The target was a putative toxin-antitoxin system antitoxin component of the TIGR02293 family, from Chitinophagaceae.

Target sequence: MSAATNTKISLFNQYEKELSNPIAMVMKAAEGLAVSVFDEIIRISALNKNQLAAFIDATPKTIDNYRMRQHKLGRIESEQLLQLMALYKKGQEIFGDSEALNQWLKQPASGLGGIIPFDLLYTQGGINLVIEELLRIEYGALA

Starting nanobody, numbered sequentially along its chain: DVQLQASGGGSVQAGGSLRLSCVASQNISIFITMGWYRQVPGSQRERVALITSSSIKYAGSVEGRFTISRDNAKNSIYLQMNNLKPEDSAVYYCRAVRGSIYWGQGTQVTVSS

This is the structural model for those sequences.
Amino acid sequence: MSAATNTKISLFNQYEKELSNPIAMVMKAAEGLAVSVFDEIIRISALNKNQLAAFIDATPKTIDNYRMRQHKLGRIESEQLLQLMALYKKGQEIFGDSEALNQWLKQPASGLGGIIPFDLLYTQGGINLVIEELLRIEYGALA
Amino acid sequence: DVQLQASGGGSVQAGGSLRLSCVASQNISIFITMGWYRQVPGSQRERVALITSSSIKYAGSVEGRFTISRDNAKNSIYLQMNNLKPEDSAVYYCRAVRGSIYWGQGTQVTVSS
């Protein structure tokens, strides 16, 4: 696609190591992510704040408290955000943009037994199942 | 059962224009994403242009020269290629995505200097 990227696409570049290396992802998650990364994920995913907070088992108020105190997010929340970032990177590669990916995520997926992929994004295991389905879609096209 | 038929390739001199067409066997409104890719022998297929319900995107090397468009009434997408350069020579493929990825057969574009 166009090389005319902006700050939102550079988030994928900023975390490229963590997104491609499971050990690096775990180590970064253990440090905790700044709350600004939550805000950047809203921009790249086109999700609303309430939805993204719910995916990481938080409320918008909890996120605001972290921001006010300048605390890093916890380990589990940080790993889920990194996994969601990986999901959106792969989905943008397949579908072209996040709005198109979100359209797919809202509909029953036959490769997931008819489950709506958005319903799986509340756990690390569910996020991984959706990433695996995206990989199967991509690799099936190569066969 | 989705079939995509690409056409419109050919030989042209540098600076010339070509228009590629891709006709789908079904109503193209069912696809989340459609687009054009190209491949030079020995290289990986590269993205040229994509069209979604919300955006149109181009590779930097073709931006300003190529235009992707959609005509739902004809179940078709098009790639208007202007000011063609020898480096645009490739086999061009149309692609559509719904719950799977579908590829058309390639159409050869050859640009001579």

Nothing here was measured: all structures and outcomes were computed predictions.

The first mutant was I32W+T33Y, in CDR1. I32 had rested against target F95, A100, Q103 and W104, while T33 had touched target F95 and hydrogen-bonded to its backbone. The model said the pair greatly weakened the interface. No reliable pose emerged, perhaps because two large rings could not fit there.

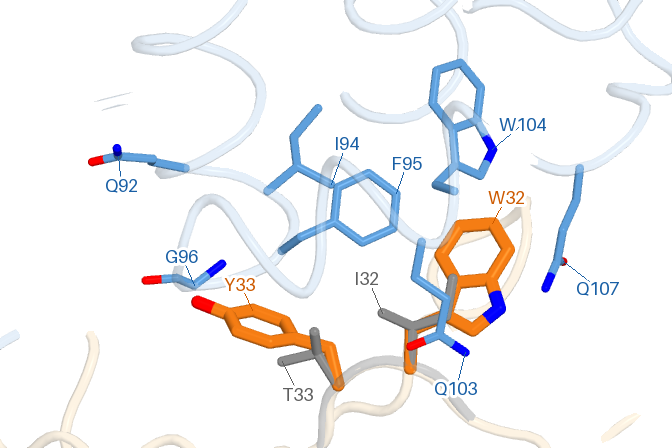
I32W+T33Y on the earlier pose near target F95 and W104, with old side chains gray, new ones orange and target residues blue. Here and below, any dashes link polar atoms that lie close in one sampled model; the text counts only contacts that most of the models share.

I101Y changed a CDR3 residue that had lain against target I137 and A141. This variant was predicted to bind better, and became the best design so far. The tyrosine met target R136 and I137, and the pose shifted, bringing framework Y37 into a hydrogen bond with target E138 and framework Q44 against target Y139. The gain may have come from this wider footprint as much as from the ring itself.

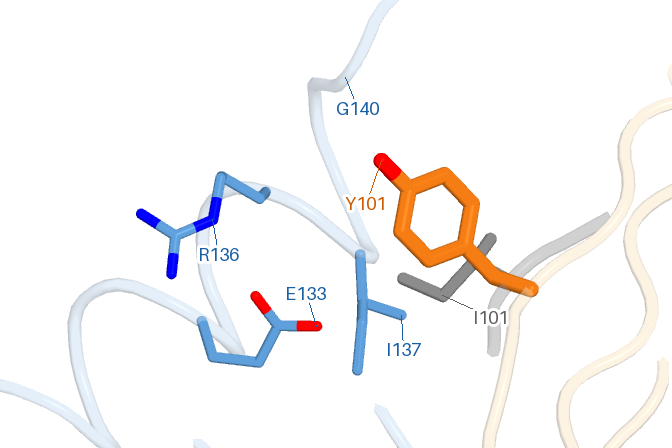
I101Y on the new pose, beside target R136 and I137.

T33R+T52L+R98N altered all three loops. T33 had held target F95, T52 had hydrogen-bonded to target D97 and touched target A100, and R98 had grazed target W104 and Q107. With these swaps, predicted binding fell sharply. The nanobody could not be placed with confidence, possibly because both short threonines had given way to bulkier residues.

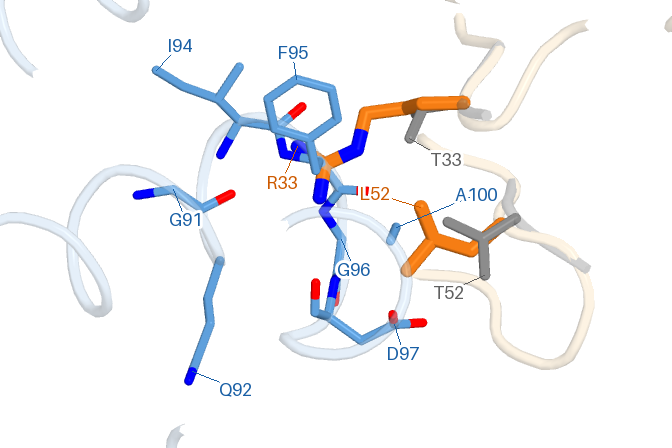
T33R+T52L on the earlier pose, near target F95, D97 and A100.

G99D added an acid in CDR3, where glycine had skimmed target W104 and Q107 through S110. According to the model, it weakened the interface. D99 made a backbone-to-backbone hydrogen bond with target S110 and Y101 reached target G140, but binder Y37 lost target E138 and binder S54 lost its bond to target E99. Those losses apparently outweighed the local gain.

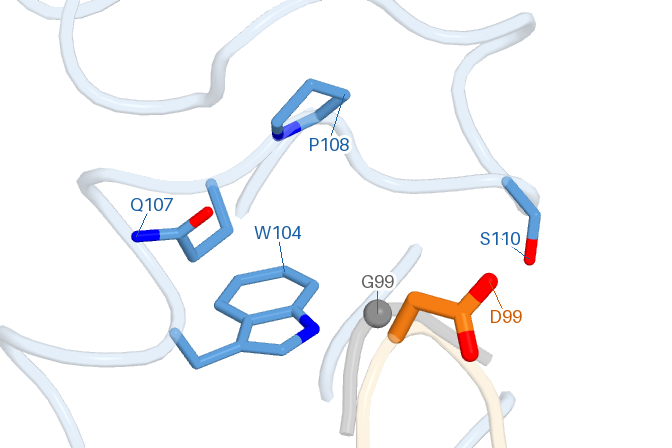
G99D beside target W104, Q107, P108 and S110.

T52I+Y101R replaced the threonine bonded to target D97 and the tyrosine lying on target R136 and I137. The variant was expected to bind far worse, and had no dependable pose. Isoleucine is branched like threonine but has no hydroxyl to offer a carboxylate, a plausible cost, though the two swaps were not separated.

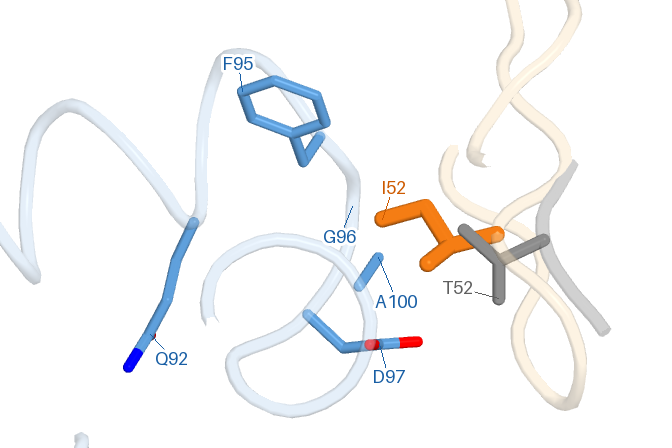
T52I on the earlier pose, near target D97 and A100.

T33Y+L50Y put rings at T33, the partner of target F95, and at CDR2's L50, which had brushed target E93 through G96. Once both were made, computed binding dropped steeply. The placement became uncertain, suggesting too little room for two tyrosines along this stretch.

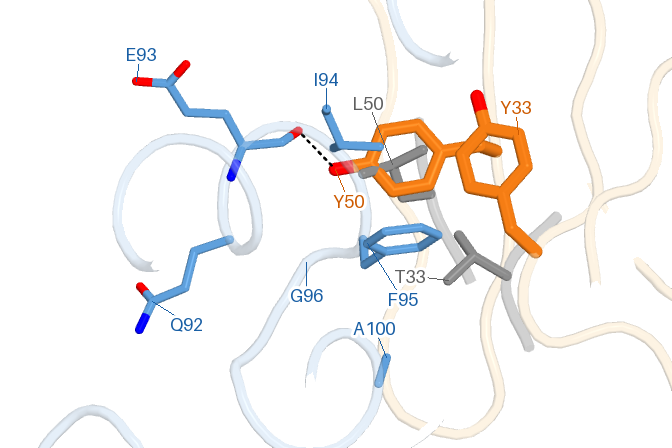
T33Y+L50Y beside target E93, I94, F95 and G96.

S55A+R98K+S100K changed two serines, S55 bonded to target D97 and S100 to target S110, along with R98 at the fringe of target W104 and Q107. The model indicated a much weaker interface and gave no trustworthy pose. Removing two hydrogen-bonding hydroxyls at once may have been responsible.

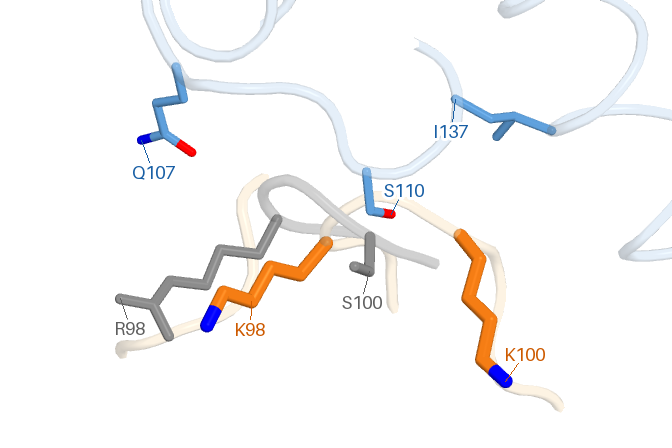
R98K+S100K near target Q107, S110 and I137.

T52P altered only the CDR2 threonine that met target D97 and A100. This mutant was predicted to bind much worse, with no clear docking position. Proline removes the hydroxyl and the backbone NH while constraining the loop, so either lost bonding or a changed shape could explain the result.

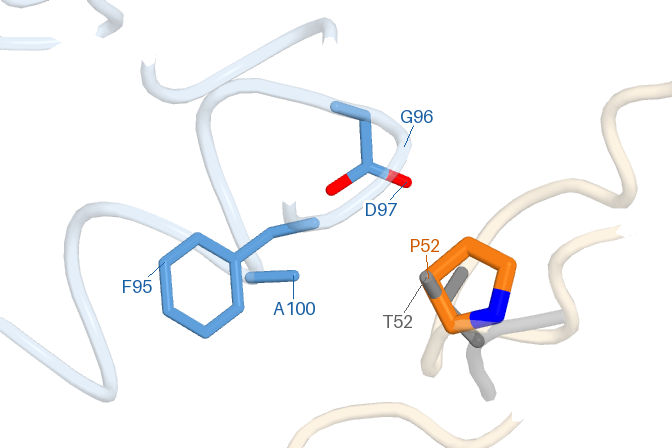
T52P beside target F95, G96, D97 and A100.

I32P+M34W+S54D involved I32, on the patch around target F95 and W104, M34, which had no lasting target contact, and S54, bonded to target D97 and E99. With all three in place, expected binding plunged, and the pose was unresolved. Proline might have bent CDR1, tryptophan might have crowded the nanobody's core, and aspartate might have repelled the two target acids.

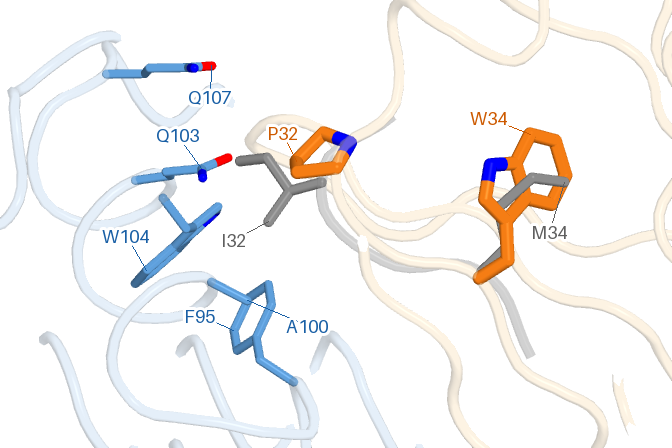
I32P+M34W on the earlier pose, near target F95, Q103 and W104.

R95N+V97I+G99A reworked CDR3. R95 had bonded to the backbone of target I94, V97 had touched target F95 and I137, and G99 had lightly met the region around target P108. The model said the trio strengthened the interface, making it the best design so far, with I101Y retained. I97 stayed on target F95, while N95 and A99 had no persistent partners. In the framework, Y37 moved from target E138 to L142, R45 formed a backbone hydrogen bond with target L142, W103 met target A141, and Q44 left target Y139. The swapped residues' own contacts did not explain the gain, which may have reflected a better fit to the target's tail.

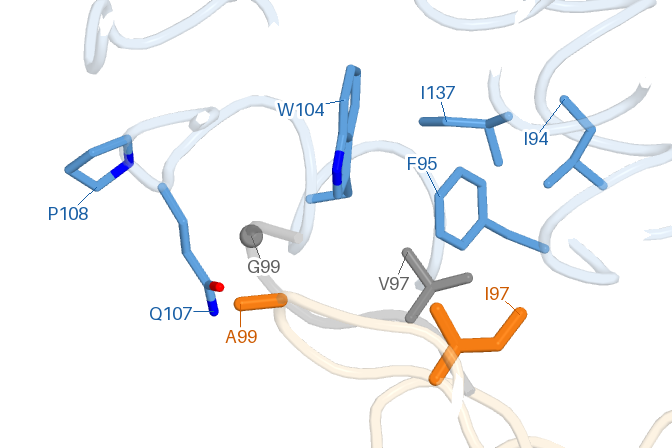
V97I+G99A among target F95, W104, P108 and I137.

S55F+R98K replaced a serine bonded to target D97 and an arginine just reaching target W104. The variant was predicted to bind far worse and lacked a credible pose. As with S55A, a hydroxyl facing the acid was gone, but both mutants also carried R98K, so the cause remained open.

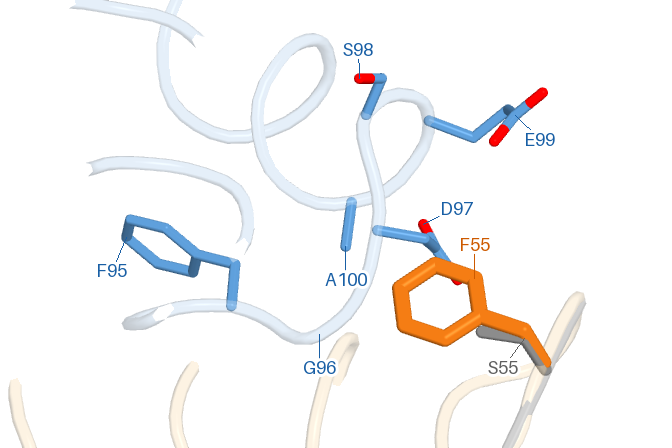
S55F on the earlier pose, near target D97, S98 and E99.

T33E+S54Y+Y101I changed the threonine on target F95, a serine now only grazing target D97 and E99, and the tyrosine on target I137. Making these swaps sent predicted binding far down, with no settled placement. Glutamate normally cannot donate a side-chain hydrogen bond as threonine does, though added bulk at binder position 54 or the return to I101 could also have hurt.

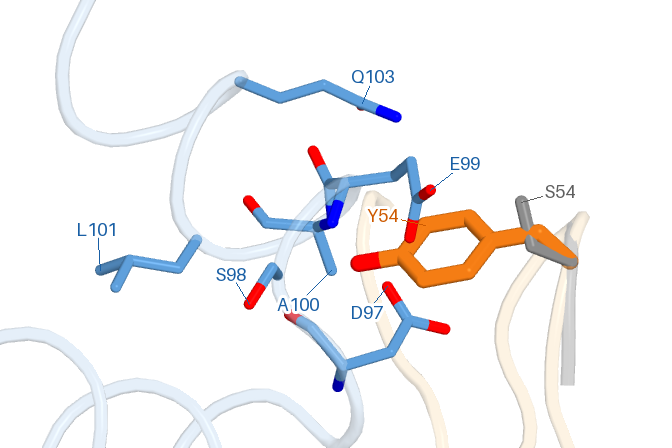
S54Y on the earlier pose, near target D97, E99 and A100.

T52Y+I97F+Y101M altered the residues touching, respectively, target D97 and A100, target F95, and target I137. The model reported a greatly weakened interface and could not position the nanobody reliably. Two new aromatic rings may have overfilled the space around target F95.

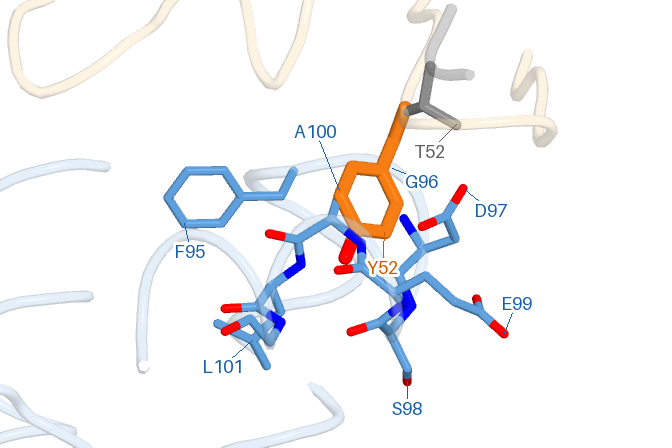
T52Y on the earlier pose, near target F95, D97 and A100.

A99D+Y101R placed opposite charges in CDR3, where A99 had no regular partner and Y101 leaned on target I137. The variant was expected to bind better, and became the best design so far. D99 hydrogen-bonded to target S110, while R101 lay along target I137 and bonded to the backbones of target I137 and E138. Binder I32 and I97 gained contact with target F95 and I94, respectively, although the framework lost its hold on target L142 and the salt bridge from R47 to target E138. Arginine plausibly suited this helix end, where backbone carbonyls can accept hydrogen bonds. Both residues had appeared in earlier losing mutants, aspartate on its own, so their value seemed to depend on their neighbours.

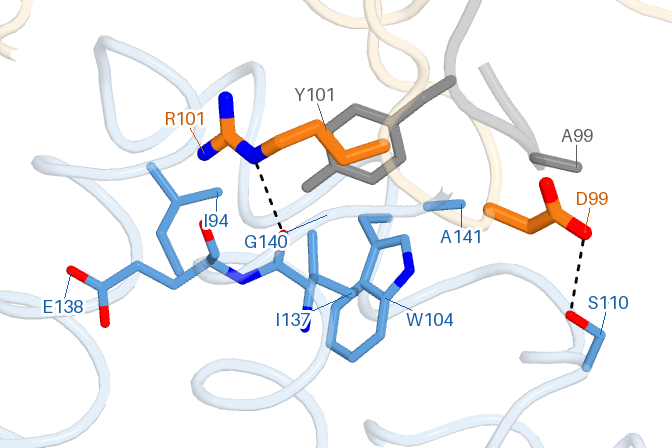
A99D+Y101R beside target S110, I137 and E138.

Y102W enlarged a CDR3 ring that had brushed target L142 and A143. With this swap, predicted binding stayed about level, and Y102 was kept. The tryptophan found no stable contact, suggesting that this position contributed little to the interface.

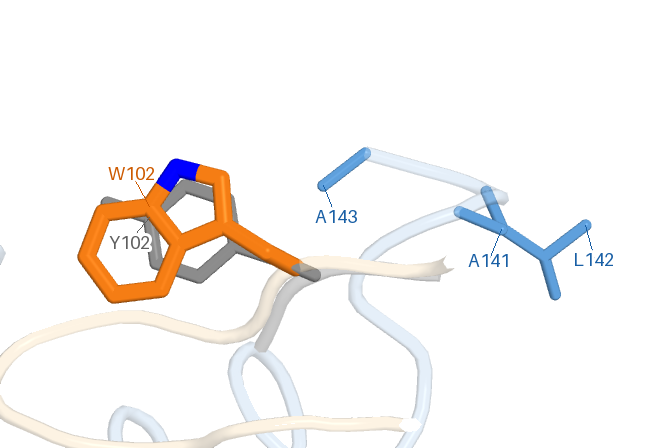
Y102W near target A141, L142 and A143.

T33F+D99M replaced the hydrogen-bond partners of target F95 and S110 with hydrophobic residues. The model said this severely weakened the interface, leaving the pose in doubt. Neither new side chain could readily take over a polar contact, and phenylalanine may also have been too large.

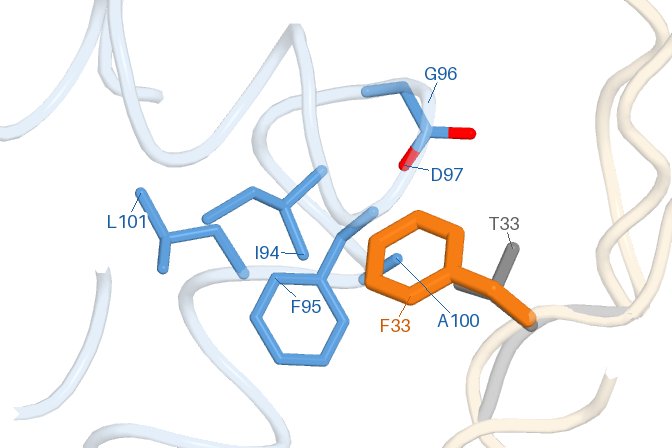
T33F on the earlier pose, near target I94, F95 and G96.

L50I+T52A+S54T made modest changes in CDR2. L50 had skirted target E93 through G96, T52 had held target D97 and A100, and S54 had loosely met target D97 and E99. This variant was predicted to bind worse. T54 bonded to both of those acids and S55 settled against target D97, but A52 lost its hydrogen bond, I50 remained marginal, and R101 no longer rested on target I137. New bonds nearby apparently could not replace what T52 had supplied.

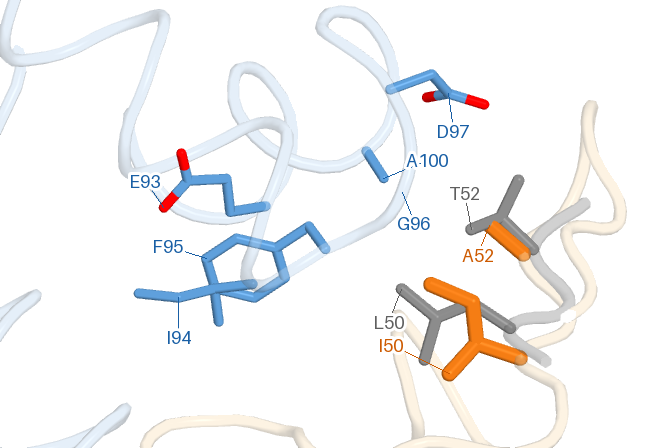
L50I+T52A beside target F95, G96, D97 and A100.

The best design overall carried R95N+V97I+G99D+I101R relative to the start. It was predicted to bind far better than the starting nanobody, with moderate confidence in the modelled interface.

Final sequence: DVQLQASGGGSVQAGGSLRLSCVASQNISIFITMGWYRQVPGSQRERVALITSSSIKYAGSVEGRFTISRDNAKNSIYLQMNNLKPEDSAVYYCNAIRDSRYWGQGTQVTVSS

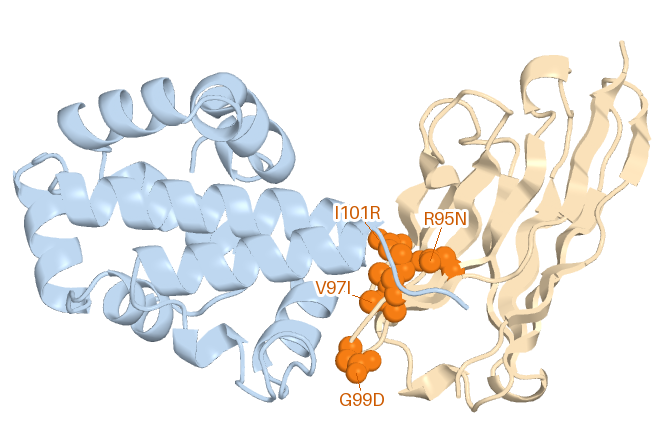
The whole final complex, with the target pale blue, the binder pale orange and side chains that differ from the start as orange spheres.

The predictions favored compact residues around target F95 and D97. Binder I32 and I97 supplied aliphatic surface for the patch formed by target I94, F95 and W104, and binder T33 bonded to the backbone of target F95. The small hydroxyl side chains of binder T52 and S55 engaged target D97, while binder K57 reached the backbone of target G96. Further along, the preferred combination was an aspartate at binder position 99 for target S110, a long hydrogen-bond donor at 101 for the backbone of target I137 and E138, and framework W103 against target A141.

The predictions disfavored every mutant that replaced binder I32, T33, T52 or S55, although only T52P was tested alone. That argued against adding bulk, charge or proline at those positions, or removing their hydroxyls. The room for predicted improvement lay in CDR3, where swaps were best judged in combination and with an eye on the framework contacts that moved with them.